Engineer: The target is TusB, a subunit of a bacterial sulfurtransferase complex. Its sequence is MLHIVNKSATERSSLESCLRMATKGSAVLLIEDAVYAATNGNAAAAKIQAAAADLKIYALGPDLAARGMAGRVLDGVNVVDYGGFVDLVAEHSNCQSWL

Our starting point is an 81-residue minibinder: SNYTVAEMFKITDTLLEFLPPAAARTLSRILDAAKERFAAIKGDTKAIRRRKVSVLSKIFNRFVTDHGVDPEEVIERAKRN

The predicted pose of the binder on its target:
Amino acid sequence: MLHIVNKSATERSSLESCLRMATKGSAVLLIEDAVYAATNGNAAAAKIQAAAADLKIYALGPDLAARGMAGRVLDGVNVVDYGGFVDLVAEHSNCQSWL
Amino acid sequence: SNYTVAEMFKITDTLLEFLPPAAARTLSRILDAAKERFAAIKGDTKAIRRRKVSVLSKIFNRFVTDHGVDPEEVIERAKRN
């Protein structure tokens, strides 16, 4: 299962709900404002780090770079480019959007 | 979907017209990356074509859902383009 989250934790509870509901071994891809959660110093960072023990956490590199965060990514988060986005969609039979 | 790969690209390109500028730029980049990935796949079997359509359909469905776009309106406009 690929879970895609695009809203920041400050705007929506969808990231927290996704991390709680996702089964072990699922992939979580953070895009748009959700990428802030994958950075050092963010309020959601501890939840992301804890979730990385059971989930594959990805963040879209172009969205990190657009927000000036490319150098601040948490250990345990996998940064992907647009090709990596396509690869994740292709590799997972089911995709869930979290709005 | 019973669309060909070329038809799915046309429909998804048409979706760009329905999106805010930032989302349209993101989708455009994703579609460029999909073209590169698809070109690297050796062969052109029915199974390969179905896989490519499936990937494009998932991308299309995500963006229409995220932005509240009516997929039938996009498809109808694509037919006229």
């Amino acid at each position: 299962m690929l879970h895609i989250v695009n809203k920041s934790a400050t705007e929506r509870s969808s990231l927290e709900s996704c991390l709680r509901m996702a089964t072990k071994g699922s992939a979580v891809l953070l895009i748009e404002d959700a990428v802030y959660a994958a950075t050092n110093g963010n309020a959601a960072a501890a939840k992301i780090q804890a979730a990385a023990a059971d989930l594959k956490i990805y963040a879209l590199g172009p969205d990190l770079a657009a927000r000036g965060m490319a150098g601040r990514v948490l250990d345990g988060v996998n940064v992907v480019d647009y090709g990596g986005f396509v690869d994740l969609v292709a590799e997972h039979s089911n995709c869930q959007s979290w709005l | 979907s019973n669309y060909t790969v070329a038809e799915m690209f046309k429909i998804t390109d048409t979706l760009l017209e329905f999106l805010p500028p930032a989302a349209a730029r993101t989708l455009s980049r994703i579609l460029d990356a999909a073209k590169e990935r698809f070109a690297a796949i050796k062969g052109d079997t029915k199974a390969i074509r179905r896989r490519k359509v499936s990937v494009l359909s998932k991308i299309f469905n995500r963006f229409v859902t995220d932005h509240g776009v009516d997929p039938e309106e996009v498809i109808e406009r694509a037919k006229r383009n």

Where does it sit?

Analyst: Binder helices 2 and 3 lie against the target helix running from Tyr82 to Ala90, with helix 3 reaching strand residues Ile4 and Ser97. Every structure and outcome here is computed, with no assay behind it.

Engineer: The first round makes two mutations, R37F and T65F.

Analyst: The pair is predicted to destabilize the complex severely. Binder Arg37 forms a salt bridge with target Asp87 and a hydrogen bond to Gly83's backbone. Phenylalanine can do neither, and meets Val86 and Ala90 instead. Binder Phe65 rests against Ser97 and Leu99, and the pose shifts. The lost polar bonds may explain the result, but either mutation could contribute. The start remains our reference, the best design so far.

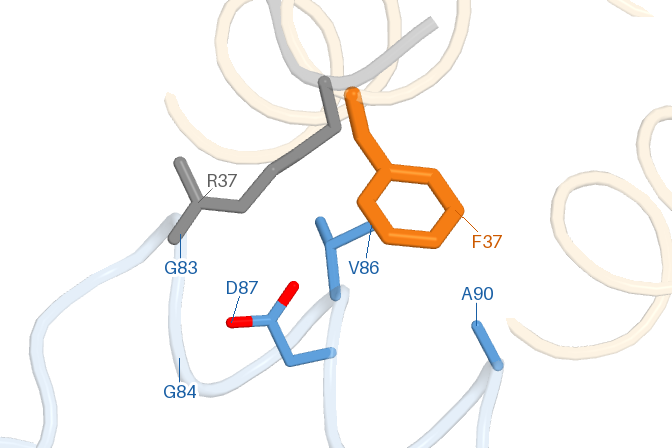
R37F near target Gly83 and Asp87, with the old side chain gray, the new one orange and target residues blue. Only one of the repeated predictions is pictured each time, with dashes for its possible hydrogen bonds; a bond that most other predictions lack is treated as absent in the text.

Engineer: What about I59Y, in helix 3?

Analyst: That design is more likely to bind, by the model, and becomes the reference. Isoleucine only grazes target Phe85. Tyrosine reaches Phe85, Val86 and Val89 and hydrogen-bonds to the backbone there, which seems to outweigh binder Arg62 losing its bond to Ile4's backbone.

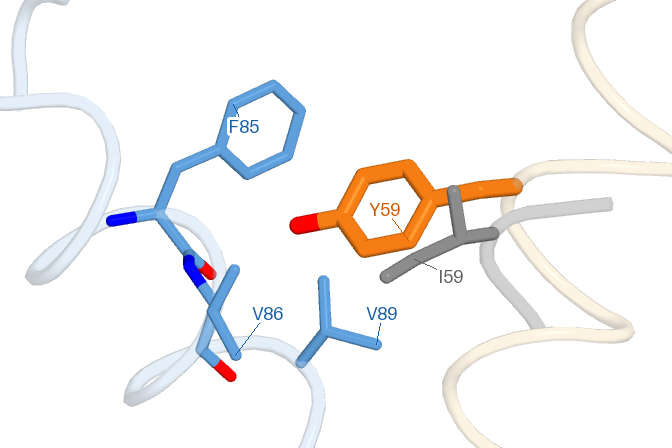
I59Y beside target Phe85, Val86 and Val89.

Engineer: And R62I with D66L?

Analyst: Together they are predicted to stabilize the complex, so both are kept. Binder Ile62 gives up arginine's hydrogen bond to target Ser97 but still touches Ile4. Leu66 lies against Asn6 and Ser97, replacing an aspartate close to the target's similarly negative Glu32. Binder His67 now hydrogen-bonds to Glu32. Relief of charge repulsion is plausible, though neither mutation is isolated.

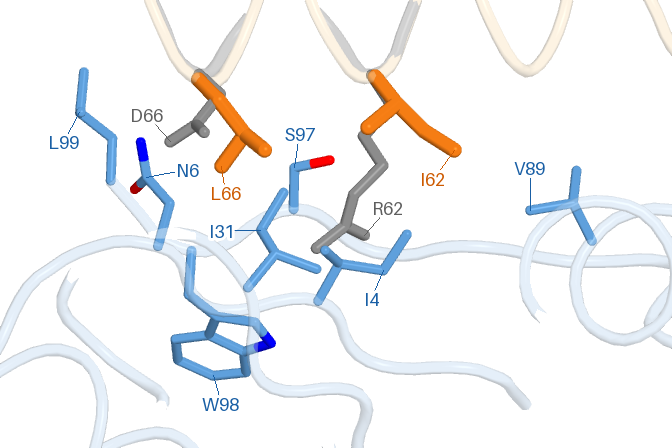
R62I and D66L near target Ile4, Asn6 and Ser97, with the old binder overlaid on the new pose.

Engineer: Suppose those positions take I62V and L66R.

Analyst: By the model, binding becomes far less likely. The binder finds no reliable placement, so there are no new contacts to interpret. Valine may reach target Ile4 poorly, or arginine may fit badly near Asn6 and Ser97. We keep Ile62 and Leu66.

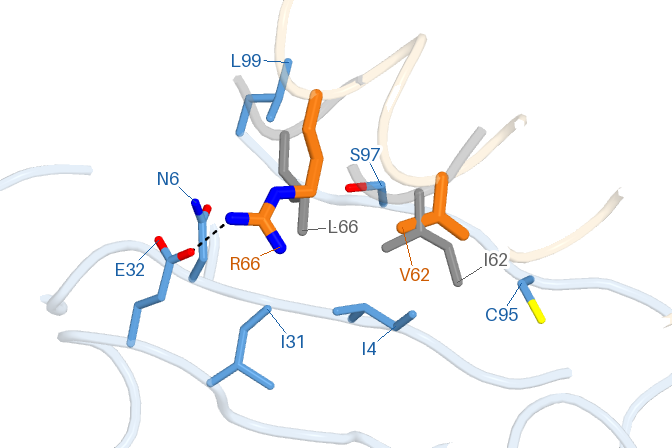
I62V and L66R near target Ile4, Asn6 and Ser97.

Engineer: How do A34N and F63R fare?

Analyst: Strong destabilization is predicted, and both are dropped. Binder Asn34 presses more closely on target Val86, putting a polar group against a nonpolar one. Arg63 forms a salt bridge with Glu32, but His67's bond to it disappears, as does phenylalanine's light contact with Ile31 and Phe85. A new salt bridge does not guarantee a gain.

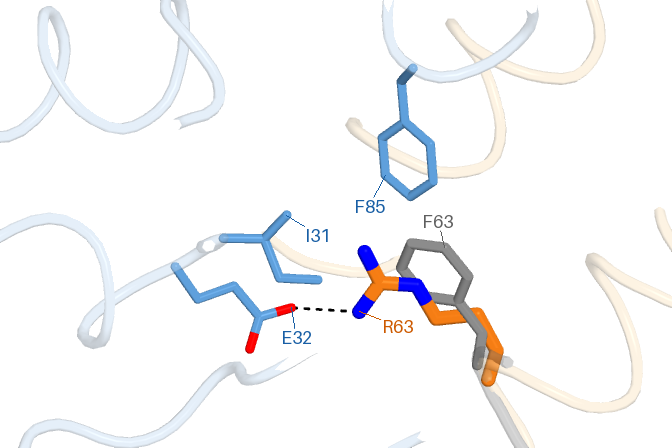
F63R beside target Ile31, Glu32 and Phe85.

Engineer: What does A22S do?

Analyst: Predicted stability is essentially unchanged. Neither alanine nor serine at this helix 2 position keeps in contact with the target, and the reference stands.

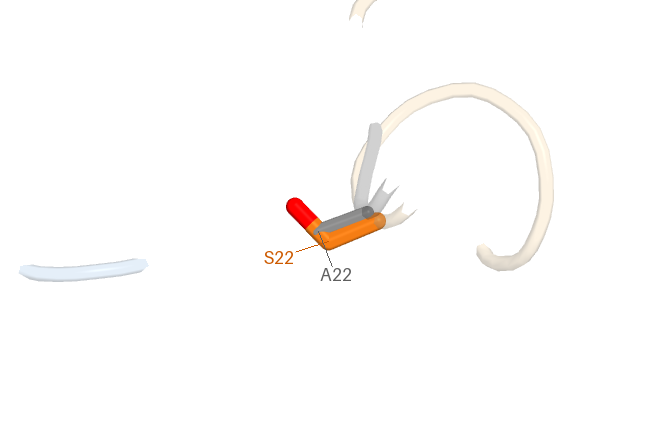
A22S, with no target residue close enough to draw.

Engineer: And D13Y, in helix 1?

Analyst: The design is about as likely to bind, by the model, so Asp13 stays. Like the aspartate, the large ring has no lasting partner on the target.

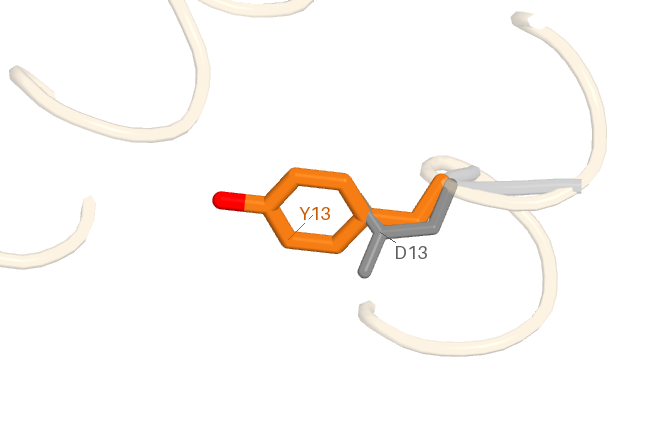
D13Y, with no target residue in range.

Engineer: The next round pairs K58Q with I62R.

Analyst: These are predicted to destabilize the complex greatly and are discarded. Binder Gln58 touches target Val89 and Cys95 but lacks lysine's hydrogen bond to His92's backbone. Arg62 bonds to Cys95's backbone while bringing charge back beside Ile4. Earlier references carry Arg62, so I suspect the lost lysine matters, without being able to separate the two.

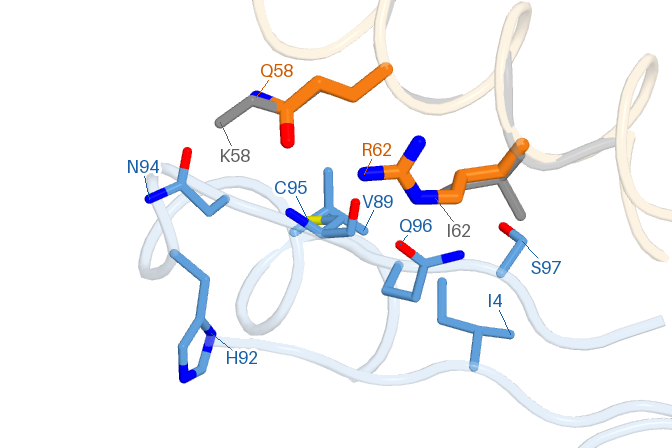
K58Q and I62R near target Ile4, Val89, His92 and Cys95.

Engineer: Does E72K change anything?

Analyst: The model sees little difference in the likelihood of binding. This charge reversal is in helix 4, where neither side chain steadily engages the target. Glu72 stays.

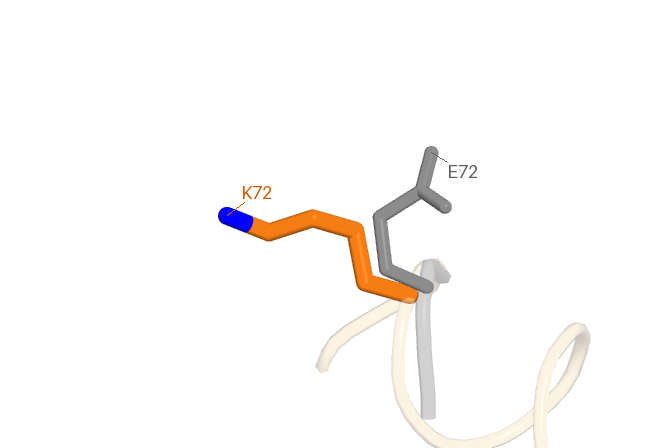
E72K, with no target residue nearby to show.

Engineer: How about A23L and I30Y?

Analyst: That variant is less likely to bind, by the model, and is set aside. Binder position 23 only brushes target Glu32 either way. Tyr30 extends isoleucine's contact with Phe85 to Leu60 and Tyr82. The added contacts don't explain the decline, although a bulky, hydroxyl-bearing ring may suit this nonpolar patch poorly.

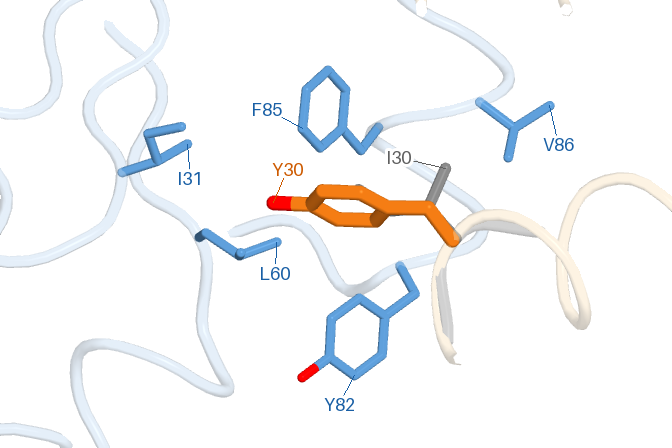
I30Y among target Leu60, Tyr82 and Phe85.

Engineer: What happens with T26L and A34N?

Analyst: The prediction is a much less stable complex, so the reference holds. Binder Thr26 skims the surface, whereas leucine lies against target Glu32, Leu60 and Tyr82. Asn34 again meets Val86. Both designs containing it fall sharply, which makes it a suspect, but it never appears alone.

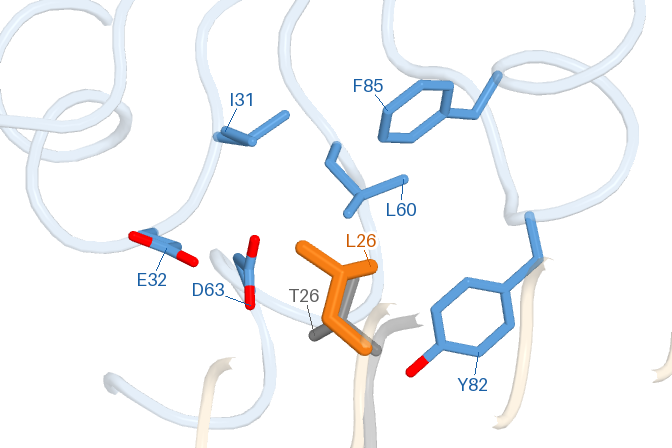
T26L near target Glu32, Leu60 and Tyr82.

Engineer: And L66N by itself?

Analyst: It is predicted neither to stabilize nor to destabilize the complex appreciably. Asparagine keeps leucine's contact with target Asn6 and hydrogen-bonds to Ser97. Leu66 stays, but being uncharged may matter more here than being hydrophobic.

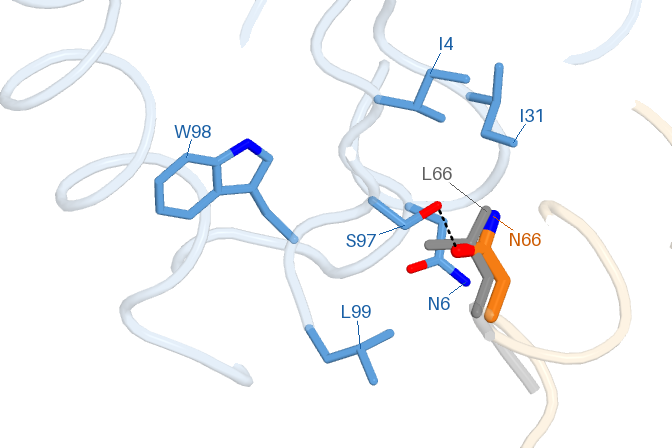
L66N beside target Asn6 and Ser97.

Engineer: Now I62L with F63E.

Analyst: The model makes this design far less likely to bind, and neither mutation is kept. Binder Leu62 still touches target Ile4. Glu63 loses phenylalanine's light contacts, and His67's bond to Glu32 goes too. An acid near Glu32 could be repelled, but since the variant with Arg63 also suffers, losing the ring may be the common cause.

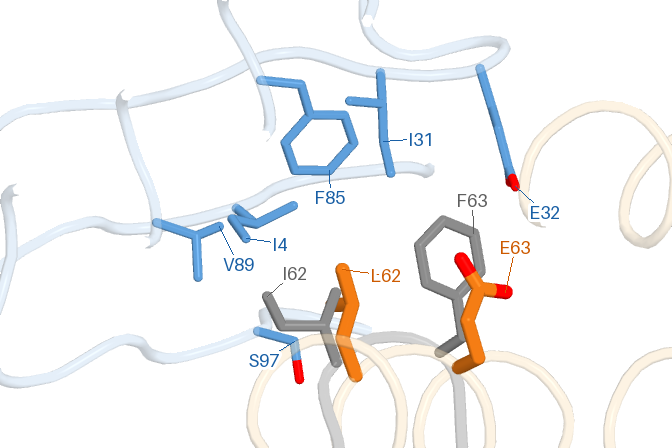
I62L and F63E near target Ile4, Ile31, Glu32 and Phe85.

Engineer: What of T12S and Y59I?

Analyst: They are predicted to stabilize the complex and give a new reference. Binder position 12 has no steady contact before or after. Ile59 keeps only Val89 of tyrosine's target partners, but binder Ile30 regains Tyr82, and Lys58 picks up Cys95 and a bond to Val89's backbone. This reverses an earlier favorable mutation. Perhaps the smaller residue seats better once positions 62 and 66 have changed, though an effect of Ser12 cannot be excluded.

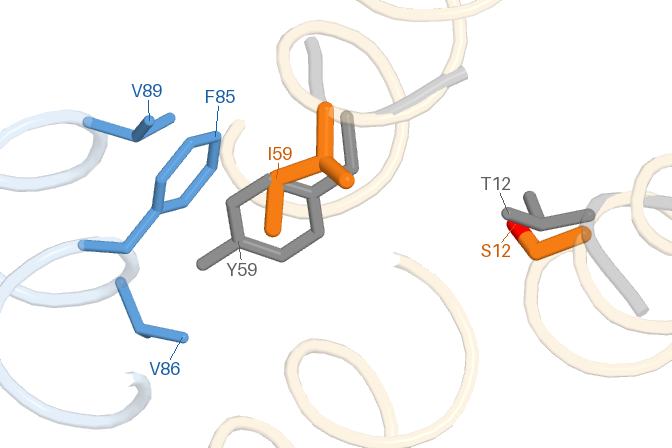
T12S and Y59I, with target Phe85, Val86 and Val89.

Engineer: How does V55L compare?

Analyst: Binding is about equally likely, by the model, so Val55 remains. Leucine adds target Val86 and Val89 to valine's contact with Ala90, while binder Arg37, Lys58 and Ile59 each lose some contact. The gains and losses appear to cancel.

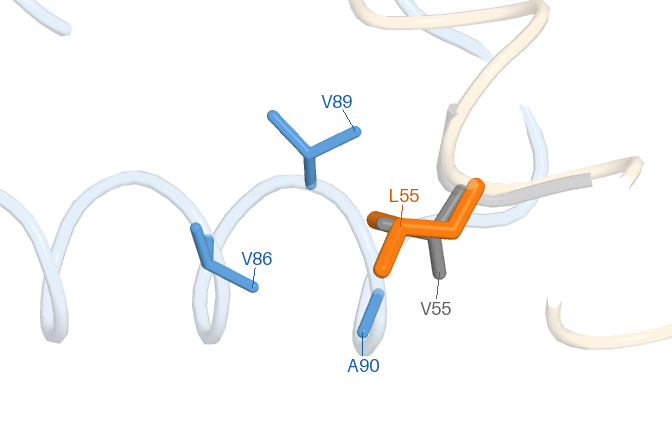
V55L against target Val86, Val89 and Ala90.

Engineer: And I30L?

Analyst: No real shift in stability is predicted. Leucine is similar in size and meets the same target rings, Tyr82 and Phe85, though binder Arg37 loses touch with Val86. Ile30 is retained.

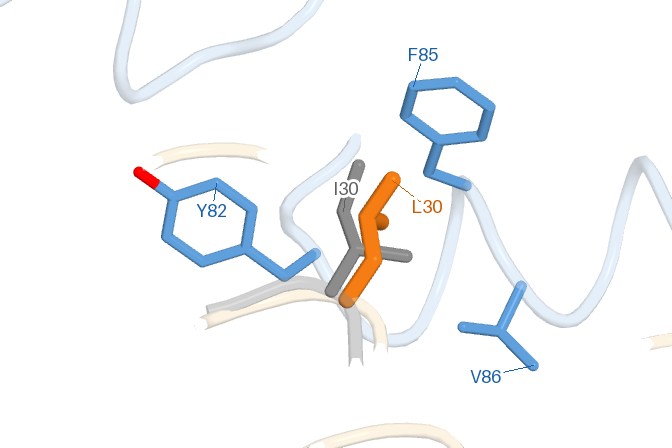
I30L beside target Tyr82 and Phe85.

Engineer: What about A23V with K58R?

Analyst: Modelled stability stays roughly level, and the reference is unchanged. Binder Val23, like alanine, hardly reaches target Glu32. Arg58 preserves lysine's hydrogen bonds to the backbone of Val89 and His92, trading contact with Cys95 for Ser93. Either long, positive side chain seems to suit the carbonyls at this helix end.

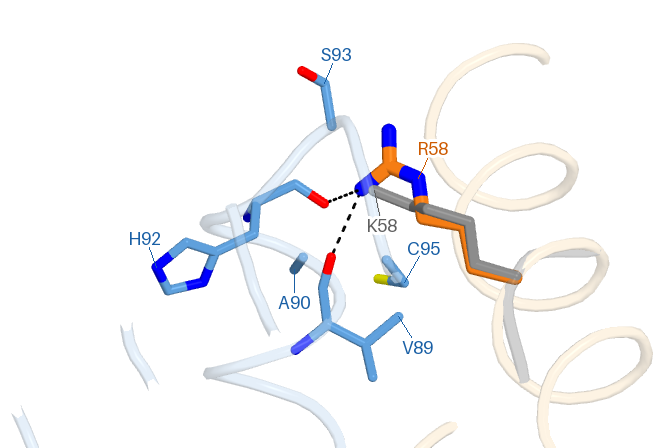
K58R near target Val89, His92, Ser93 and Cys95.

Engineer: Which design comes out best overall?

Analyst: The one carrying T12S, R62I and D66L, with position 59 back at isoleucine. By the model, it is far more likely to bind than the start, and its interface is confidently predicted. Its sequence is SNYTVAEMFKISDTLLEFLPPAAARTLSRILDAAKERFAAIKGDTKAIRRRKVSVLSKIFNIFVTLHGVDPEEVIERAKRN

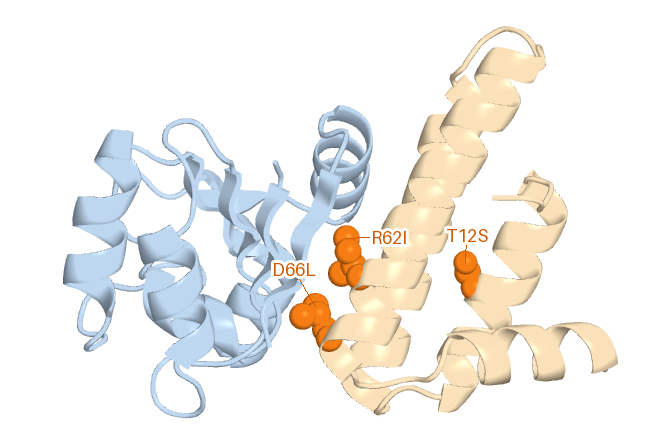
The final complex, with the target pale blue, the binder pale orange and side chains that differ from the start as orange spheres.

Engineer: So what does this target want from a binder?

Analyst: The predictions favor modest nonpolar side chains along the target helix: binder Ile30 or Leu30 against Tyr82 and Phe85, Ala34 against Val86, Val55 or Leu55 against Ala90, and Ile59 against Val89, although the preference at 59 seems to depend on its neighbors. Polar anchors flank that patch, with binder Arg37 bridging to Asp87 and lysine or arginine at 58 bonding to the backbone of Val89 and His92.

Toward the strands, they favor binder Ile62 against Ile4, Phe63 left in place, an uncharged residue at 66 beside Asn6 and Ser97, and His67 bonded to Glu32. They lean against charge at 63 or 66, asparagine at 34, extra bulk at 26 or 30, and giving up either anchor, though those warnings all rest on paired mutations.